Fitting a minibinder to the helices of PhoU

How does a small protein hold on to a surface where greasy side chains lie among charged ones? Covering nonpolar groups generally pays, while taking water away from a charge is costly unless a partner compensates. This helical site on the phosphate uptake regulator PhoU, from a Thorarchaeota archaeon, presents both at once.

The target sequence: MNTWMIVMHTTRKLNKVRNSFYVYLPKEWIDEYGLDEKSEVRIDRVADGALHVLPSTVTRKQVGPLKLKIEKDESQNVVNLLVGSYIVGADDLELEFTEEIDMATRGEISAWVEKLKGYDILDEHSKNISISDILTTEKEKDVIRKMLRRQFSTTKYMLNGMMEIIETSKLGDHEHIISRDEEVDKNRYFVERVCHLVLRDPSYARDISLSATDALNFSLAAKYVERIADHICGGIQELVTKTSVEAELKKLAAKVAQLYEETTSTFFSIDKKGKRVTENLPGDSSQAFVALRSSSPLIEALENLESARSKKSPSEVLLAMHLERIASYCADIIEIGINRIIEAQL

The starting binder, 87 residues long: GFDFNDVPIELEDDDGNVKEITFEELKKLAKKANNVIIEIITSDDGVSLKVTLKTKKGKKIKTQTASAKFDSEADAMAFAKSIVRSL

Predicted complex (target, then binder):
Amino acid sequence: MNTWMIVMHTTRKLNKVRNSFYVYLPKEWIDEYGLDEKSEVRIDRVADGALHVLPSTVTRKQVGPLKLKIEKDESQNVVNLLVGSYIVGADDLELEFTEEIDMATRGEISAWVEKLKGYDILDEHSKNISISDILTTEKEKDVIRKMLRRQFSTTKYMLNGMMEIIETSKLGDHEHIISRDEEVDKNRYFVERVCHLVLRDPSYARDISLSATDALNFSLAAKYVERIADHICGGIQELVTKTSVEAELKKLAAKVAQLYEETTSTFFSIDKKGKRVTENLPGDSSQAFVALRSSSPLIEALENLESARSKKSPSEVLLAMHLERIASYCADIIEIGINRIIEAQL
Amino acid sequence: GFDFNDVPIELEDDDGNVKEITFEELKKLAKKANNVIIEIITSDDGVSLKVTLKTKKGKKIKTQTASAKFDSEADAMAFAKSIVRSL
């Protein structure tokens, strides 16, 4: 890993030649990248008004390789290390074990690599597994917006499936609904990785059209939508135990489903530039604020059903709690959506 | 109230091996599981809680069952709610 030299200079004077200005680049930086008078640099103007000067042949700095040593008693940590490496943007990963890797651990690593979009196992040995990111589509403009929209859409499908069970008292193909949680997880991990790469690499941020603040916003939203999907799965499991649902809880469940729709609309409201999205404020903000304010009494009503234990079965109490968690995460995402709308006015 | 970490929890795997775990360990397992099923069973002998954890390991599904006993349904429900909130 190359480390930038500490630069002692605070200012450098501009020089003018005819209608052009130039500034001396630090020699240490020139030497670090092996640049000379025949080299080209890329100049990116960034949102804060700064100019980023980069060697023209560097598009995205490769992250890694990471070599992770795993002791015998630490094999349970391998998933956390694998997932963490993916999220922070490592392109190459070497898992080095002190003892031979058993088949259960190999199976778990393989299963997780399948969830980590773009990672592939390149080589397997008795004590070593080599993993690389082989995905080229992560460089496409709008890829992150598409993946996050897919995450919201898959979760909407799952939520509507839960609502159908609640309304009809028929389980239907509930196992298929629960199985879609893996798609939500996969998209969440991909969105988080892209967000980390955007924050590390301004050239990449520009290539995929995602600001640093939206990298934060998208990463949080992806995590919250994954939590919503987990609670949908938990709610469906309570419906497996007791499928009939009391009328008041049915009514509140329908309101949670509507809140999710408003959550989706609010979060993506500023992303419709190709479709005439006219005034964001006060129109869009008014609707977003109404949705946020209406979420509080819904959450309180669900909490009251949780505390009314003497009148509800354990399964209905836990279902109400899952619905409350879904509504609470929706409110958190709406707040992020409001912040995005406000930032668009800056 | 009572400390959930003082509740004895028995974890049984697919092979029938049983070990004692803590509440914090149960929450970690539940967070990793693909499917979490919580049952509260009240009988003449008291109140028991059963947490079934299904986890995909490669192409296999590993099932673990955590069991705990309580003096009241209220205590068992408080325990169950804490698991749900941690998910």

All structures and outcomes here are a model's predictions, plausible but untested by experiment. Each mutant is made from, and compared with, the incumbent, meaning the best design so far. Replacements are always in the binder.

What does p.Lys57Arg + p.Met77Trp do?

Prediction: The pair ranks higher and becomes the incumbent. On binder strand 4, Lys57 only grazes target Glu108, whereas arginine forms a salt bridge with it. On binder helix 2, tryptophan keeps methionine's contacts with target Pro314, Val317 and Leu318 and adds Arg309 and Met321. Either replacement could be responsible.

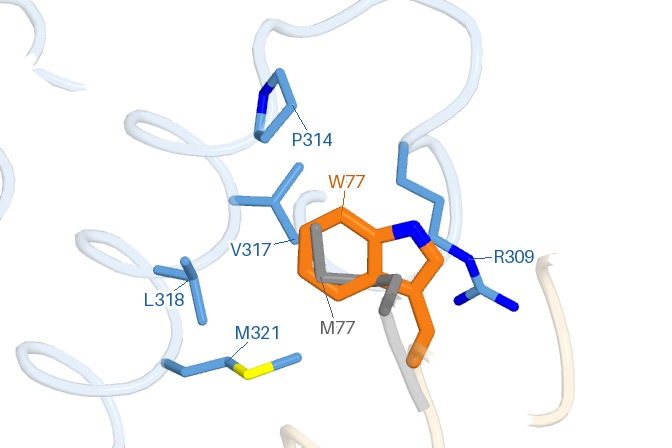
The p.Met77Trp replacement, old side chain gray and new orange, with target Arg309, Pro314, Val317, Leu318 and Met321 in blue. The close-ups each come from a single predicted structure, whose polar contacts are dashed; the discussion ignores those that don't recur across predictions.

How does p.Lys56Arg fare?

Prediction: The ranking hardly moves, so Lys56 stays. This strand 4 lysine pairs with target Glu182, which arginine merely brushes. A new backbone hydrogen bond from binder Leu87 to target Tyr329 may offset the loss.

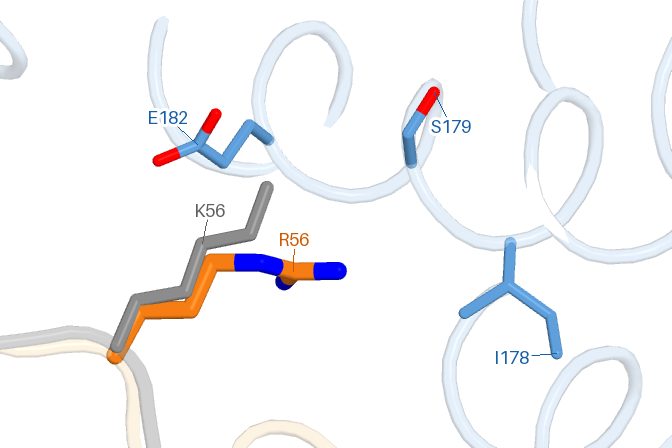
The p.Lys56Arg replacement beside target Ile178, Ser179 and Glu182.

What about p.Val84Tyr, on helix 2?

Prediction: It is strongly disfavored by the calculation and is dropped. Valine sits against target Met321 and His322, and with tyrosine the binder cannot be placed reliably. The ring probably needs more room than this spot offers.

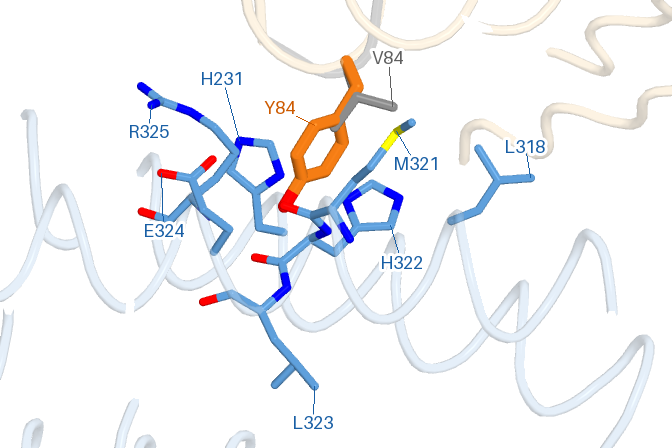
The p.Val84Tyr mutant laid onto the earlier pose, near target Met321, His322 and Arg325.

What happens with p.Gly58Ser + p.Val84Tyr?

Prediction: This mutant ranks far below the incumbent. Gly58, in a binder loop, lightly touches target Gly107 and Ala111, but the mutant's position is too uncertain to assign contacts. Tyrosine is damaging on its own, so serine evidently offers no rescue.

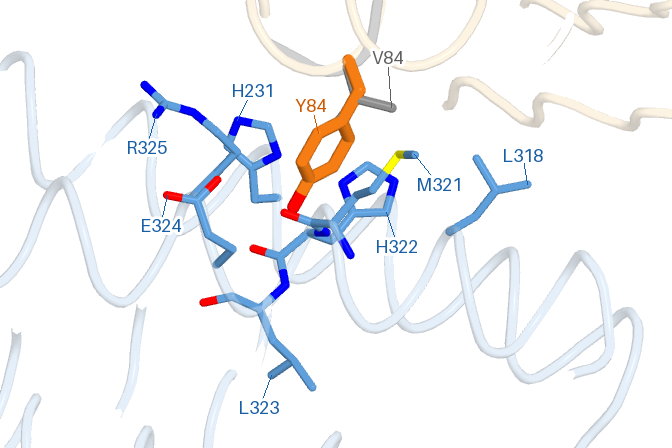
The p.Val84Tyr replacement from this pair, overlaid on the earlier pose by target Leu318, Met321 and His322.

Where does p.Trp77Tyr rank?

Prediction: Higher, and it is carried forward. Tyrosine retains target Arg309, Pro314 and Val317 while giving up Leu318 and Met321. The smaller ring may sit more comfortably, though the contacts alone do not explain the gain.

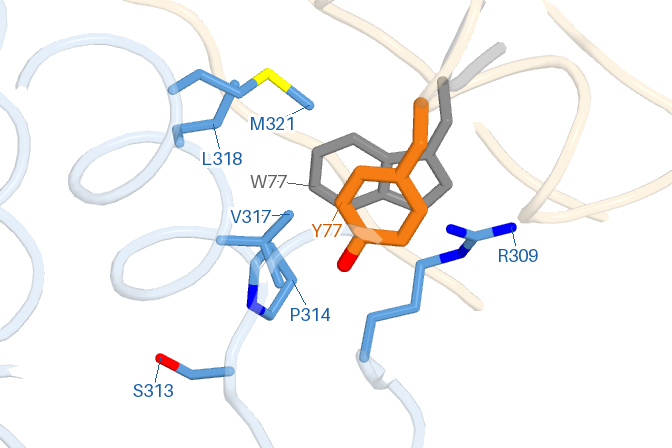
The p.Trp77Tyr replacement among target Arg309, Pro314, Val317, Leu318 and Met321.

What follows from p.Lys81Ser + p.Leu87Phe?

Prediction: The pair is predicted to be severely damaging and is discarded. In the incumbent, Lys81 on helix 2 bridges to target Glu306 and lies against Met321, while the binder's last residue, Leu87, meets target His231. No dependable arrangement emerges for the mutant. Losing the salt bridge, adding terminal bulk, or both could be the cause.

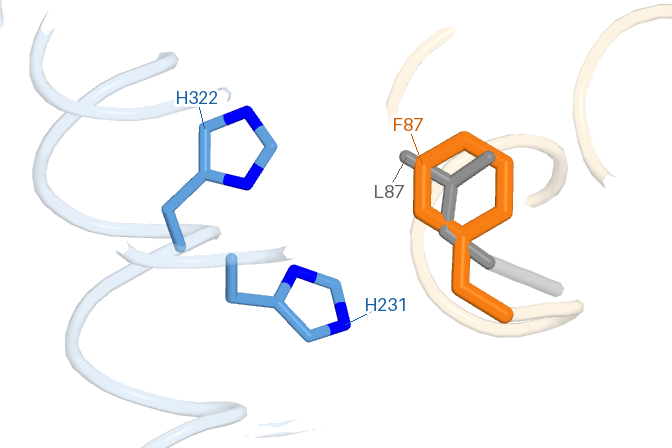
The p.Leu87Phe replacement superimposed on the earlier pose, with target His231 and His322.

And p.Arg57Asp + p.Lys81Leu?

Prediction: The calculation heavily disfavors it, leaving the incumbent in place. The old side chains pair with target Glu108 and Glu306, respectively, and the mutant has no convincing placement. Removing both positive charges and putting an acid near Glu108 plausibly spoils the charge match, though the effects cannot be separated.

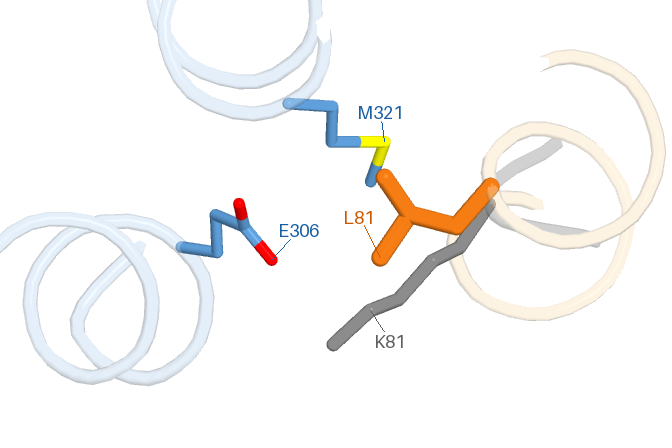
The p.Lys81Leu replacement on the earlier pose, beside target Glu306 and Met321.

What is the effect of p.Tyr77Arg?

Prediction: It ranks much lower, and tyrosine stays. The ring covers target Pro314 and Val317, while the arginine mutant yields no trustworthy complex. A flexible, charged side chain is probably a poor cover for that nonpolar patch.

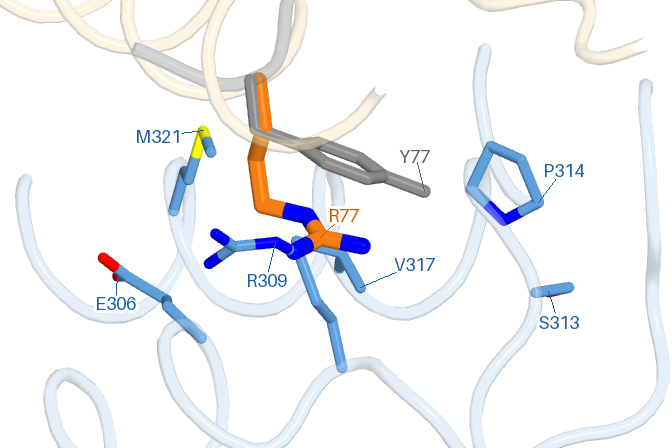
The p.Tyr77Arg mutant overlaid on the earlier pose, near target Arg309, Pro314 and Val317.

How does p.Arg57Phe compare?

Prediction: It is tolerated without gain, so Arg57 remains. Phenylalanine still rests against target Glu108 but cannot form a salt bridge, suggesting that this charge pair is dispensable.

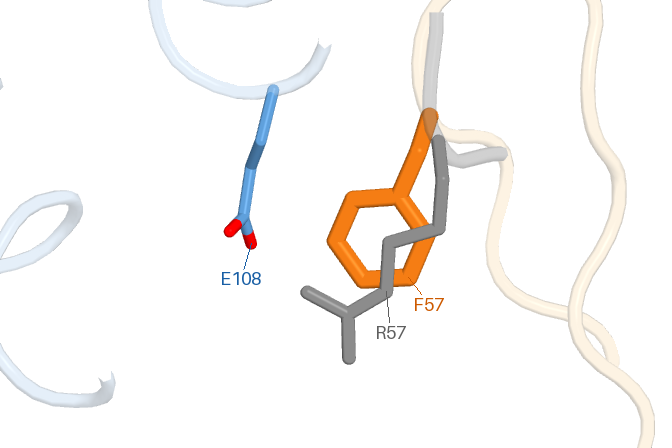
The p.Arg57Phe replacement next to target Glu108.

What does p.Ala80Lys do on helix 2?

Prediction: It is strongly disfavored and is not kept. Alanine just skims target Leu318 and Met321, and with lysine the model cannot settle on a binding geometry. A long, charged side chain likely crowds these nonpolar neighbors.

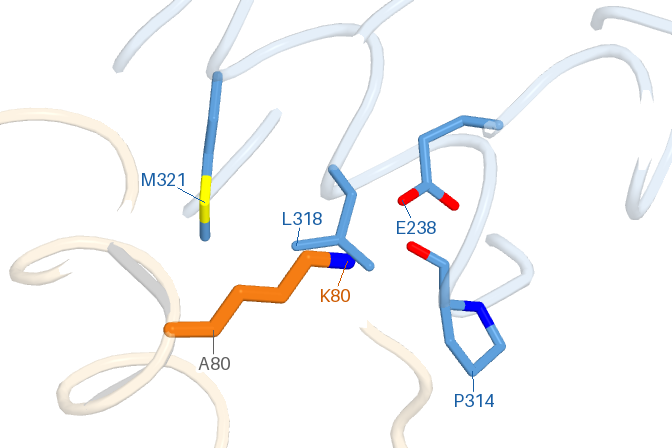
The p.Ala80Lys mutant laid onto the earlier pose, with target Glu238, Pro314, Leu318 and Met321.

What about p.Glu39His, on strand 3?

Prediction: This one is advantageous and becomes the incumbent. Glutamate has no consistent partner, whereas histidine lies against target Thr241. Binder Tyr77 also picks up target Ser307 and Ala308. The added packing may help, as may shedding a negative charge at a site rich in glutamates.

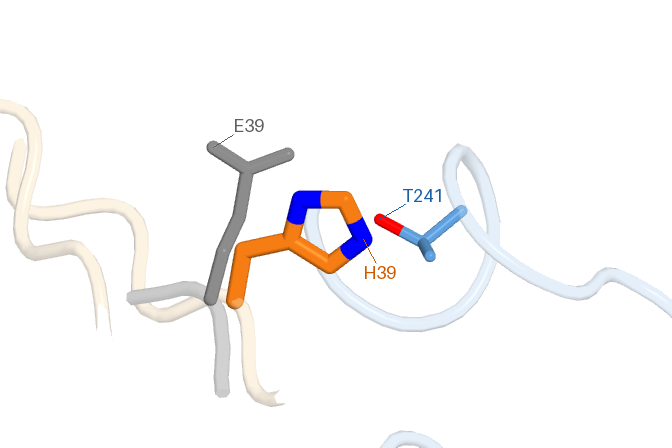
The p.Glu39His replacement beside target Thr241.

How does p.Val84Leu fare?

Prediction: It ranks lower, so valine is retained. Both residues contact target Met321 and His322, but binder Tyr77 now trades target Ser307 and Ala308 for Arg309. Extra bulk may nudge the helix, consistent with the larger penalty for tyrosine at position 84.

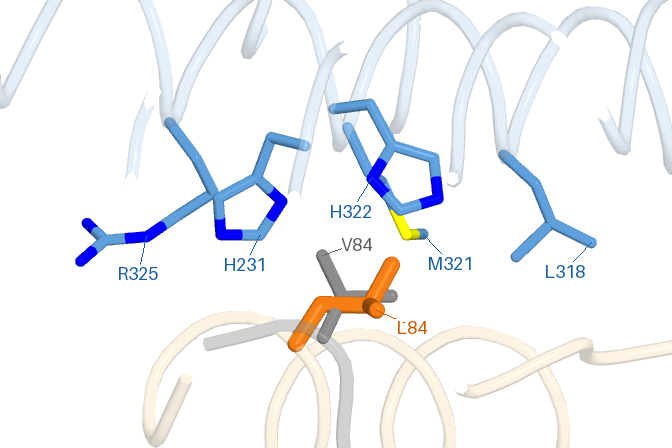
The p.Val84Leu replacement among target His231, Leu318, Met321, His322 and Arg325.

What comes of p.Arg57Lys + p.Lys81Arg?

Prediction: The pair ranks about level with the incumbent, which stands. Binder position 57 loses its salt bridge to target Glu108, while Arg81 keeps target Glu306 and Met321 and adds a bridge to Glu303. The changes may cancel, or each may matter little.

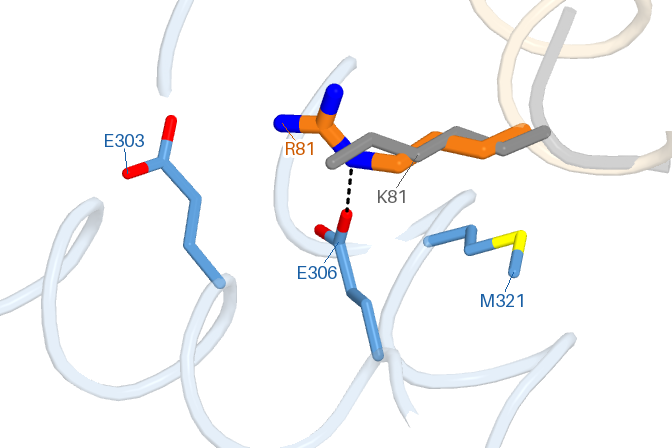
The p.Lys81Arg replacement with target Glu303, Glu306 and Met321.

Where does p.Ile37Thr, on strand 3, rank?

Prediction: Lower, and isoleucine stays. Either side chain meets target Gln237, but with threonine, binder Arg57 loses its packing against target Glu108, and binder Tyr77 leaves target Ser307 and Ala308. The smaller, more polar residue may subtly change how the binder sits.

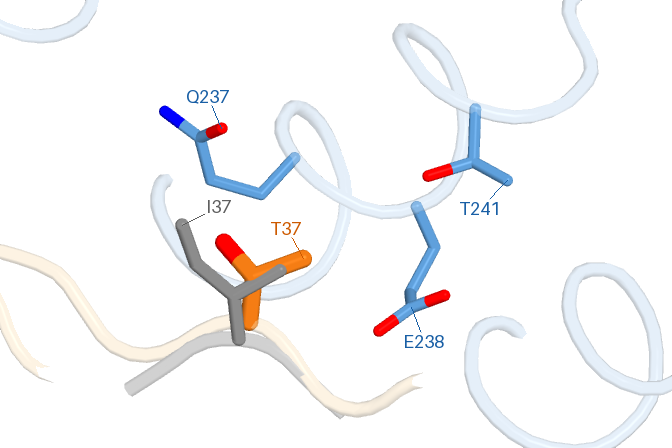
The p.Ile37Thr replacement near target Gln237, Glu238 and Thr241.

What happens with p.Tyr77Ser?

Prediction: It is highly damaging in the calculation and is set aside. Tyrosine spans target Ser307, Ala308, Pro314 and Val317, whereas the serine mutant's placement is unresolved. Serine is presumably too short and polar to cover that surface.

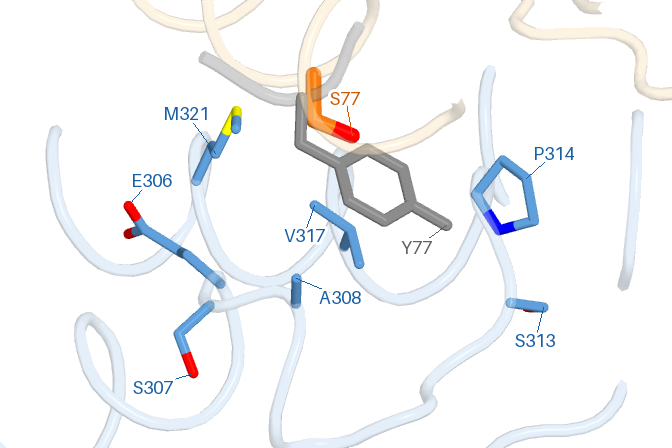
The p.Tyr77Ser mutant on the earlier pose, with target Ser307, Ala308, Pro314 and Val317.

The best design overall carries p.Glu39His + p.Lys57Arg + p.Met77Tyr. It ranks far above the start, and its interface is modelled with confidence.

Its sequence: GFDFNDVPIELEDDDGNVKEITFEELKKLAKKANNVIIHIITSDDGVSLKVTLKTKRGKKIKTQTASAKFDSEADAYAFAKSIVRSL

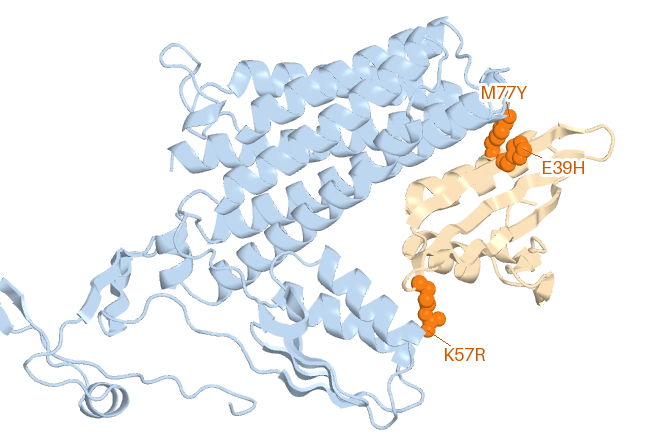
The final complex, with the target pale blue, the binder pale orange and side chains that differ from the start as orange spheres.

What does PhoU want from a binder? The predictions favor a helix fitted closely to target Pro314, Val317, Leu318 and Met321. On that binder helix, they prefer an aromatic ring at 77, with tyrosine the best tried, a small alanine at 80 and a compact valine at 84. Lysine or arginine at 81 suits target Glu306, although that position changes only alongside others.

On the binder's strands, the calculation favors nonpolar Ile37 against target Gln237 and histidine at 39 against target Thr241. Binder positions 56 and 57 are more forgiving, each giving up a salt bridge at little predicted cost. The choices to avoid are arginine or serine at 77, lysine at 80, added bulk at 84, threonine at 37 and, less certainly, loss of the positive charge at 81.